A binder for this SDR family NAD(P)-dependent oxidoreductase from Alphaproteobacteria faces a surface of mixed chemistry. Greasy side chains that favor burial lie among charged ones that need water or a partner, spread over helices and loops. Our binder is a nanobody, numbered sequentially along its chain rather than by an antibody scheme. All structures, and all judgments of whether binding rises, falls or holds, are computed rather than measured.

The target sequence is: MAGRLAGRHILISGGGSGIGHATAMRCAEEGAVVTVVGRRLDCLKEVARLTRGHAIAADLTDEAQAFAAVNDAAALMGCLDGIINCVGNAEAAVLEDIDLARWDASLRTNLTSHYLVCRAALPHLRKTRAAAIVNVSALAGIRPGVSSAAYGAAKAGVIQFTKTLAAQLAPDIRVNCVCPGAVDTEMMDRFLAGKSASQQDAFLARYALRRLAIPLEIANLLLFLVSSEAQYITGSNYVCDGGRAYQ

The starting nanobody, our first parent sequence, is: QVQLVESGGGLAQAGGSLRLSCAASGRTSLITNYAWFRQPPGKEREFVAAGDKSDGSTYYADSVKGRFTISRDNAKNTVYLQMNSLKPEDTAVYYCAAFVFDYYTDMLIPFYWGQGTQVTVSS

Folding the sequences together gives this model.
């Protein structure tokens, strides 16, 4: 019985944990062949085992490693139909504490890595029909906060990079972006549970849906956007945050 | 411009106790939560315990709840982890961490980490 991604070959960057892990699992459940790429091979191998896919360890901020990883993924799977970029690393900082090296590192991780994977993937994606790219940004890309200015700038850059790439690669390749809201982690779940009932109610009232997302819910949107069900969607930025940021 | 310095690690027997300390210095006003994480041998870093600086609430991983207690000395800007009823599986490098809760995005964001202190529990 064919799933929603039957016959698809998907590379997932940042696939060893969090949203990337859940996305790899969901894509494989729907019949995709998946390759997960990231820095820590042991986390990636567990995902590859569970998905019966492939794992590649690479620093995706390094041009040579990003190109090798993408080329190796395409070779291992036999082709490449889709890219889901989940690489990112938030940090808090005030501006005076961000020296130039720290600024550059944040931009390389949160923005340049998406560019390198997309650029390395282009020759492979052009050989397939209905290829798709999905880039993961964050609420920090559209709202202020205590995230570092570098992180916020990088995530805003992912949104605009997506729109520009969608225009340039149309009609052959669709390119879309997702801004997840806060996702329930063990620490976040315990943080909220440690508050009084009235504090919990006040916190959750800021969400139209009255709760945080779980990683699976973000993964379902990523899966949809890379699938043929989203054939008329390109250049879009989807805020997936339970109605937190709409005002 | 924050420094977190851990102390109090070492060797303990199963069933025993240890108290870890984390002294914070520098520009600490942005910090909203102090936390302890640990990295067991061959495993990923995992959450242990945390406290919210503003309201004094505390929260724990299920694996340590009832055995570990986090507390804070406001005057000394120091966070403690009292570890009772120690088990061999509590063996890890323990890290003090400072987090910032971002009210615009509702994320607990890592801000600074200590260098870590080794805790070893023998059977």
């Amino acid at each position: 019985m064919a799933g929603r991604l039957a016959g698809r070959h998907i590379l997932i960057s940042g696939g060893g944990s969090g949203i990337g892990h859940a996305t790899a699992m969901r894509c494989a459940e729907e019949g995709a062949v998946v390759t997960v790429v990231g820095r820590r091979l042991d986390c990636l191998k567990e995902v590859a085992r569970l998905t019966r896919g492939h794992a590649i360890a690479a620093d995706l901020t390094d041009e040579a490693q990003a190109f090798a990883a993408v080329n190796d993924a395409a070779a291992l799977m036999g082709c490449l139909d889709g890219i889901i970029n989940c690489v990112g690393n938030a940090e808090a900082a005030v501006l005076e504490d961000i020296d130039l090296a720290r600024w550059d590192a944040s931009l390389r991780t949160n923005l340049t890595s998406h560019y390198l994977v997309c650029r390395a993937a282009l020759p492979h994606l052009r050989k397939t029909r209905a290829a798709a790219i999905v880039n993961v940004s964050a609420l920090a890309g559209i709202r202020p906060g205590v995230s570092s200015a570098a992180y916020g700038a990088a995530k805003a850059g992912v949104i605009q990079f997506t729109k520009t790439l969608a225009a340039q690669l149309a009609p052959d390749i669709r390119v879309n972006c997702v801004c997840p809201g806060a996702v329930d982690t063990e620490m976040m779940d315990r943080f909220l549970a440690g508050k009084s009932a009235s504090q919990q109610d006040a916190f959750l009232a800021r969400y139209a849906l009255r709760r945080l997302a779980i990683p699976l819910e973000i993964a379902n949107l990523l899966l949809f956007l890379v699938s043929s069900e989203a054939q008329y969607i390109t250049g879009s930025n989807y805020v997936c945050d339970g109605g937190r940021a709409y005002q | 411009q924050v420094q977190l310095v851990e102390s109090g690690g070492g060797l303990a027997q199963a069933g025993g106790s240890l108290r870890l300390s984390c002294a914070a210095s520098g520009r600490t006003s942005l910090i909203t939560n102090y936390a302890w994480f640990r990295q067991p041998p061959g495993k990923e870093r995992e959450f242990v315990a945390a406290g919210d600086k503003s309201d004094g609430s505390t929260y724990y991983a299920d694996s340590v709840k009832g055995r570990f207690t986090i507390s804070r000395d406001n005057a000394k800007n120091t966070v403690y982890l009292q570890m009772n009823s120690l088990k061999p599986e509590d063996t890890a490098v323990y890290y003090c961490a400072a987090f910032v809760f971002d009210y615009y995005t509702d994320m607990l964001i890592p801000f600074y980490w200590g260098q870590g202190t080794q805790v070893t529990v023998s059977s």

The first candidate, D55M+D106Y, is predicted to bind far worse. In the parent, binder D55 in CDR2 pairs with target K195, while D106 in CDR3 forms salt bridges with target R206 and R244 and a hydrogen bond to Y207. Neither replacement is charged, which plausibly costs these pairings, though the variant has no reliable pose to inspect.

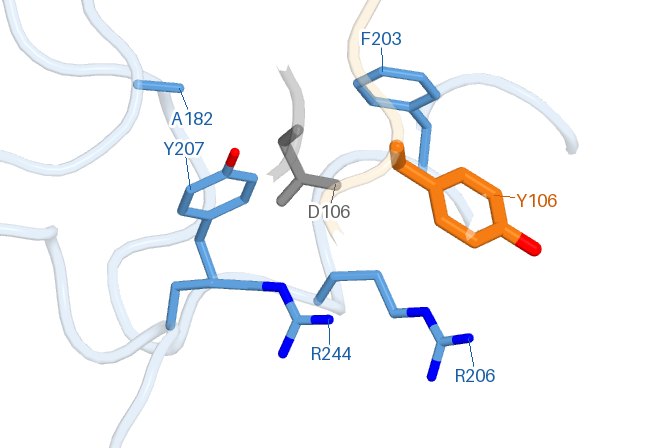
D106Y near target F203, R206, Y207 and R244, with the old side chain gray, the new one orange and target residues blue. The close-ups each come from a single predicted structure, whose polar contacts are dashed; the text goes by what most predictions agree on, which may be fewer bonds.

With D55R+Y103D, predicted affinity decreases sharply. Binder D103 in CDR3 keeps the backbone hydrogen bonds to target R206 and R244 and adds a salt bridge with R206. Binder R55, however, puts a positive charge beside target K195, where there was an attraction. That repulsion is a likely culprit, but losing the tyrosine could also matter.

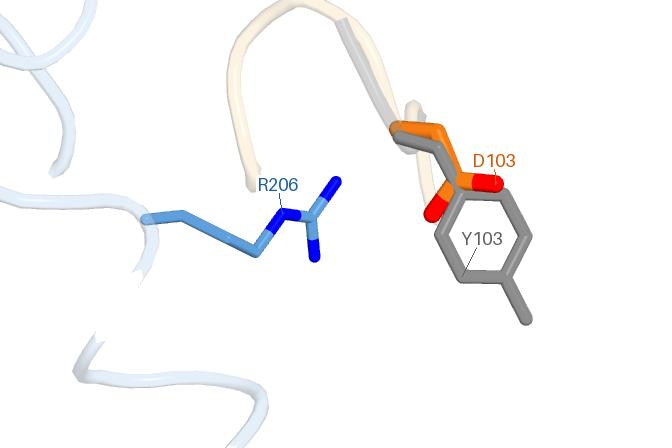
Y103D beside target R206.

N33I+F101D comes out far behind in the prediction, with no dependable placement. Binder N33 in CDR1 only grazes target F191, whereas F101 in CDR3 nestles against target M188, F191 and F203. A carboxylate would be costly to bury among those nonpolar groups.

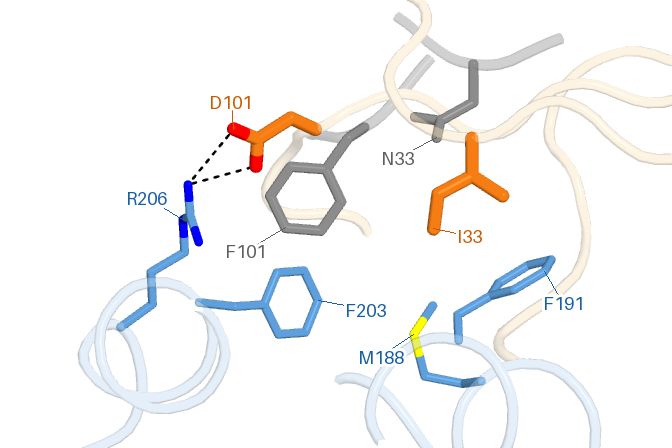
F101D and N33I with target M188, F191, F203 and R206.

F99Q+L108R is expected to be a much weaker binder. In the parent's CDR3, F99 rests on target M187, and L108 covers target M187, M188 and F191. The variant's pose is uncertain, but polar and charged replacements probably make a poor cover for this patch.

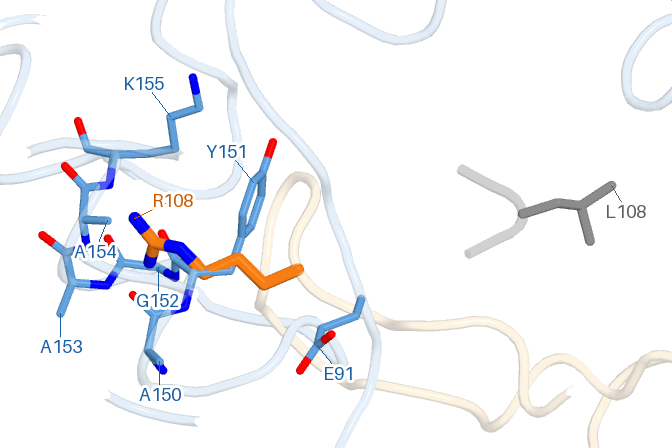
L108R laid onto the earlier design's pose, with target E91, Y151 and K155 among the residues drawn.

A35E+D106K is far inferior by the score, and its position on the target is unresolved. Binder A35 in CDR1 lies at the edge of target M187, an unpromising neighbor for an acid. Lysine at binder 106 reverses the charge facing target R206 and R244, so either edit could be harmful.

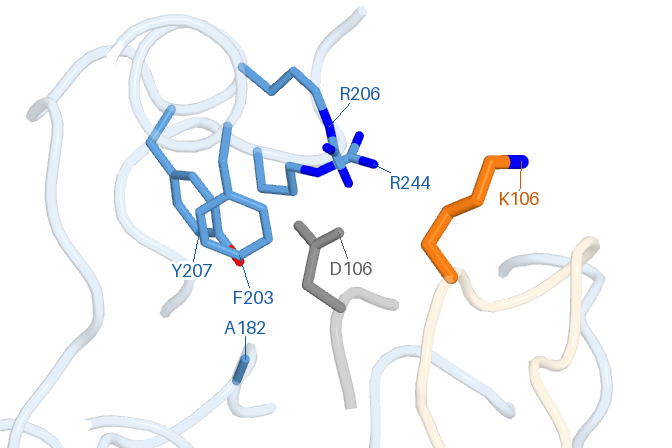
D106K laid onto the earlier design's pose, near target R206, Y207 and R244.

For D102E+D106G, predicted affinity falls steeply and no trustworthy pose emerges. Binder D102 in CDR3 lies along target G145 and V146, hydrogen bonding to the V146 backbone, and glutamate lengthens that side chain. Glycine at binder 106 removes the arginines' acidic partner, a loss shared with the tyrosine and lysine variants.

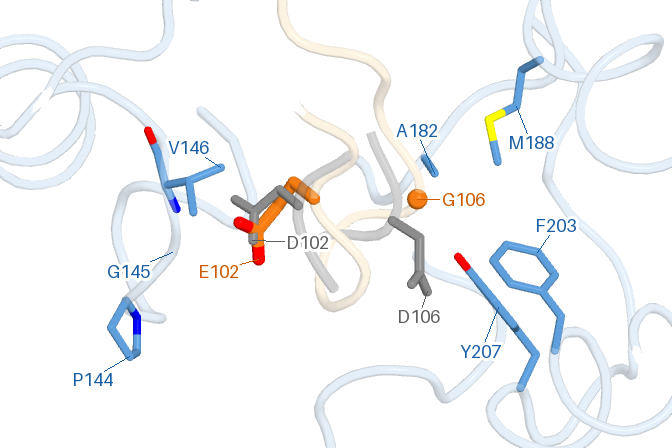
D106G and D102E laid onto the earlier design's pose, with target G145, V146, F203 and Y207.

F99Y+Y112D is predicted to bind far better and becomes the parent sequence. Binder Y99 keeps the contact with target M187 and now reaches F191, which binder A50 also comes to touch. Binder Y112, ending CDR3, only brushed target D97 and R102, and the aspartate has no lasting contact. Fuller coverage of the nonpolar patch may explain the gain, despite lost hydrogen bonds from binder S57 and Y60, but neither edit is tested alone.

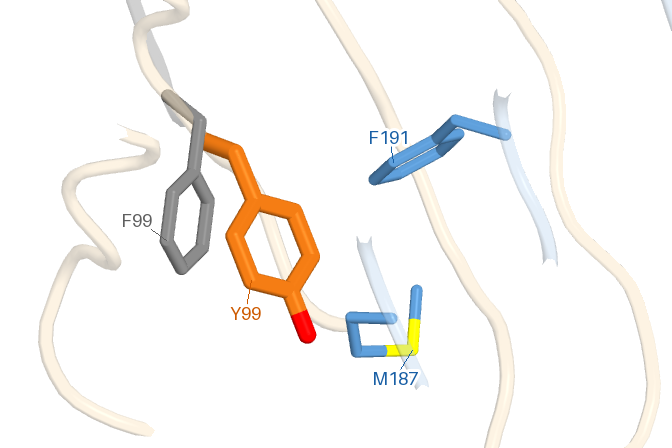
F99Y with target M187 and F191.

A50V+Y99S comes out well behind this parent in the prediction. Serine removes the binder ring that spans target M187 and F191, while valine adds bulk where CDR2 already meets F191. Lost packing or crowding could be responsible, and the pose is too uncertain to distinguish them.

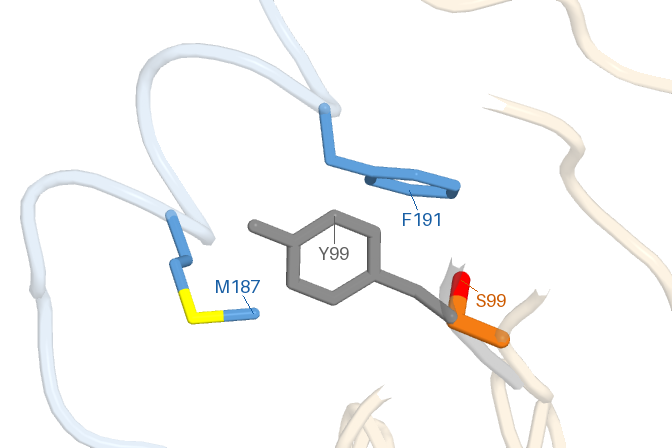
Y99S with target M187 and F191.

S57K+D102E is also expected to be a far weaker binder. Binder K57 in CDR2 hydrogen bonds to the backbone of target G194 but gives up the serine's contact with K195, and E102 reproduces the aspartate's contacts. Elsewhere, binder D55 loses its salt bridge to target K195, and binder N33 and A50 leave F191. The damage may therefore lie in these indirect changes.

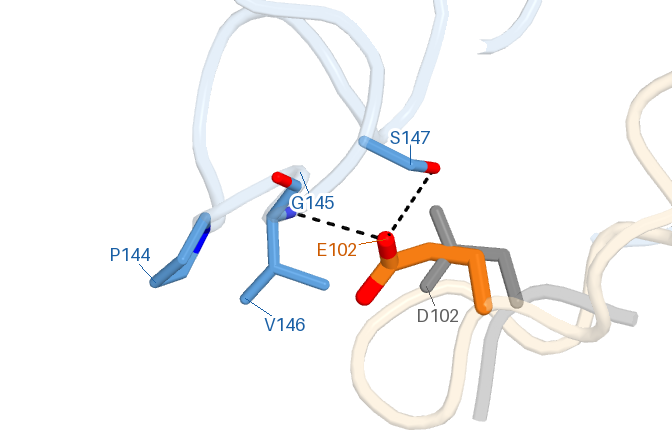
D102E along target P144, G145, V146 and S147.

R27K+Y34F leaves predicted affinity about the same, and the parent sequence stays. Binder K27 in CDR1 loses the arginine's contact with target V94 but keeps the salt bridge to D97, suggesting that either positive side chain serves. Binder 34 only skims target F191, with or without its hydroxyl.

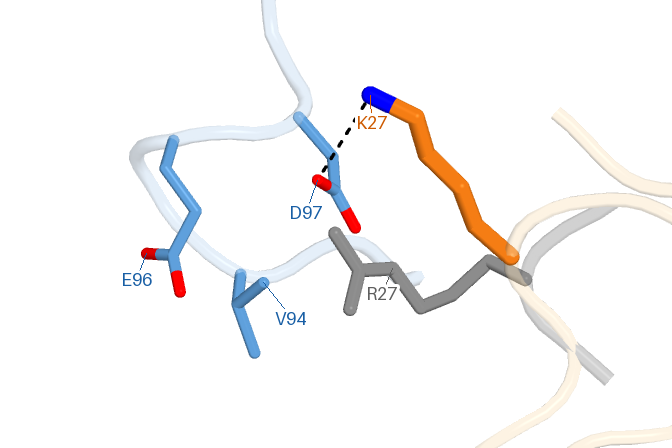
R27K near target V94, E96 and D97.

G51A+Y99S is predicted to bind much worse, without a credible pose. Binder G51 in CDR2 hardly meets target F191, though alanine could constrain the backbone there. Both serine 99 candidates fall steeply, which points toward the missing binder ring without clearing the accompanying edits.

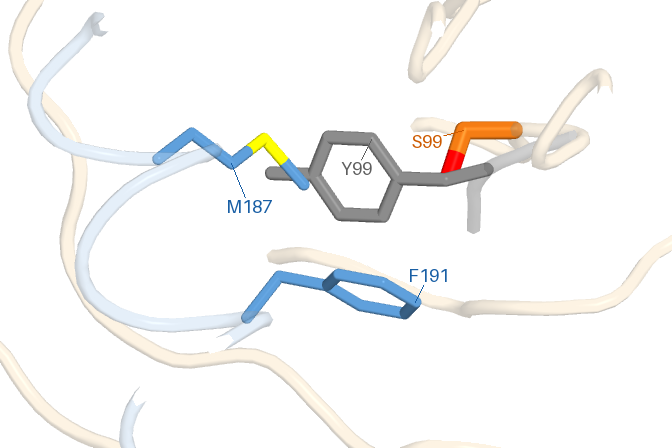
Y99S beside target M187 and F191.

With S54R+Y99F, predicted affinity decreases, plainly though less drastically. Binder S54 in CDR2 has no steady partner, and arginine brings a like charge near target K195. Binder F99 keeps target M187 but loses F191. This fits a preference for tyrosine, although repulsion could also account for the drop.

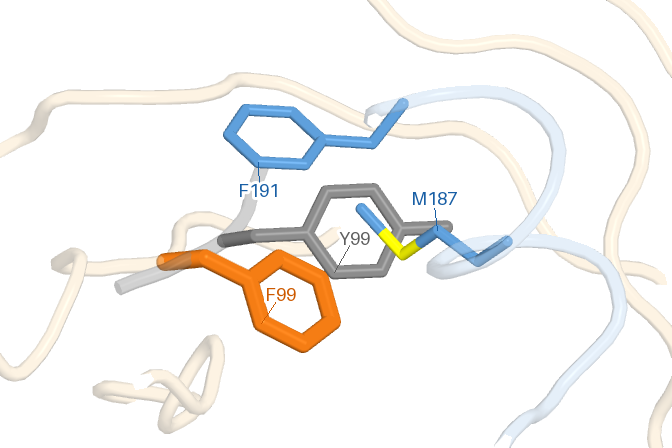
Y99F with target M187 and F191.

Y104G+F111Y comes out ahead in the prediction and becomes the parent sequence. Binder G104 in CDR3 gives up the ring's packing against target P144 and G145 but retains the backbone hydrogen bond to R143. Binder Y111 settles against target A92, where the parent's phenylalanine had no steady contact. Binder T105 also reaches target A140, while D55 loses its hydrogen bond to target Q199. Glycine may let the loop seat more closely, but the credit belongs to the pair.

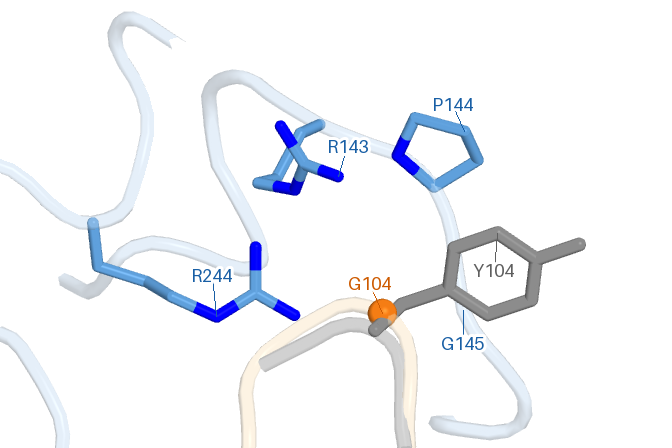
Y104G with target R143, P144, G145 and R244.

Against that parent, G51P+G104S is far inferior by the score and cannot be placed reliably. Proline could distort the binder's CDR2 near target F191. The bond from binder 104 to target R143 needs only backbone and forms with both tyrosine and glycine, so the contacts give no clear reason to blame serine.

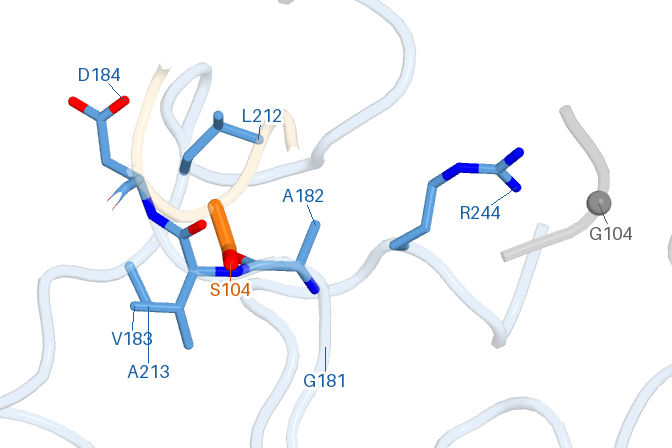
G104S laid onto the earlier design's pose, with target G181, A182, V183 and R244.

D55W+D102H is expected to be a much weaker binder, again with an uncertain pose. Tryptophan cannot replace binder D55's salt bridge to target K195. Histidine puts a ring where binder D102 now hydrogen bonds to the target's V146 backbone and S147, and it may not match that geometry.

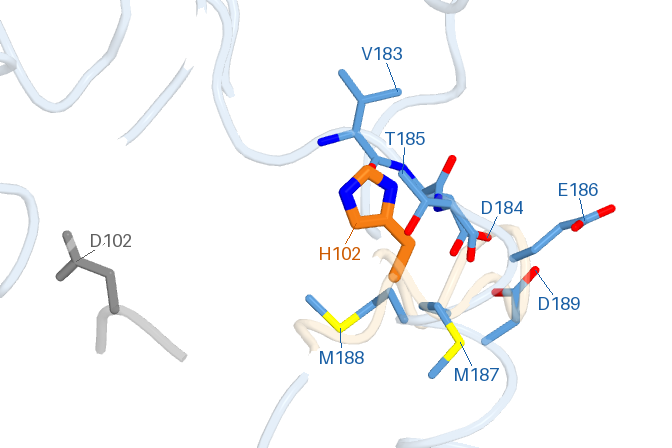
D102H laid onto the earlier design's pose, with target E186, M187, M188 and D189.

D102E+T105S brings a large decrease in predicted affinity. Binder E102 still holds the backbone of target V146 but loses its bonds to S147. Binder S105, lacking threonine's methyl, keeps target L139 and loses A140. Every glutamate 102 candidate falls far behind, even the one that preserved the contacts, so the extra length is suspect, though never isolated.

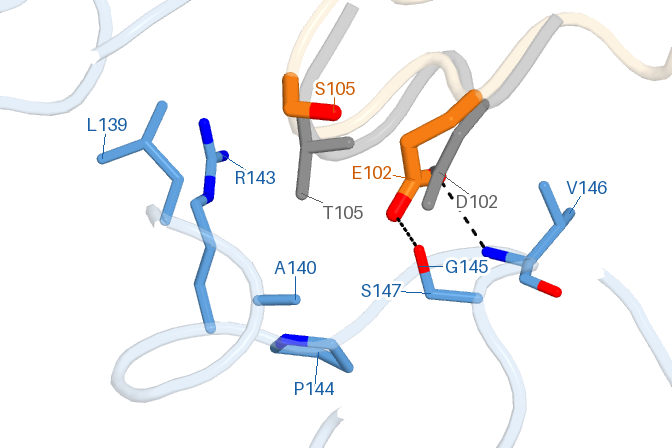
D102E and T105S with target L139, A140, V146 and S147.

The best design carries F99Y+Y104G+F111Y+Y112D. It is predicted to bind far better than the start, with a confidently modelled interface.

Its sequence is: QVQLVESGGGLAQAGGSLRLSCAASGRTSLITNYAWFRQPPGKEREFVAAGDKSDGSTYYADSVKGRFTISRDNAKNTVYLQMNSLKPEDTAVYYCAAYVFDYGTDMLIPYDWGQGTQVTVSS

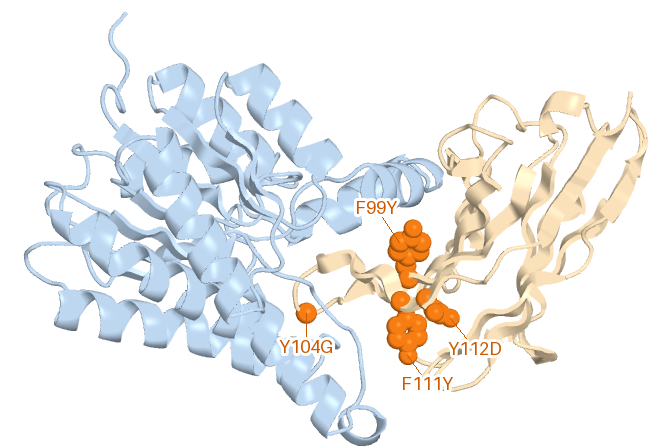
The final complex, target pale blue and binder pale orange, with side chains that differ from the start as orange spheres.

The predictions favor a binder that covers target M187, M188, F191 and F203 with aromatic and aliphatic side chains, here Y99, F101 and L108, supported by framework F37 and F47. Around that patch they favor complementary charges: binder D106 for target R206 and R244, D52 and D55 for target K195, and arginine or lysine at binder 27 for target D97. Along the target loop from R143 to S147, the preferred design uses a short acid at binder 102 and a backbone hydrogen bond from G104, with T105 against target L139 and A140 and Y111 against target A92.

Since the edits came in pairs, these preferences are inferences. The predictions argue against small polar or charged residues at binder 99, 101 and 108, positive charges near target K195, removing the acid at binder 55 or 106, and enlarging binder 102.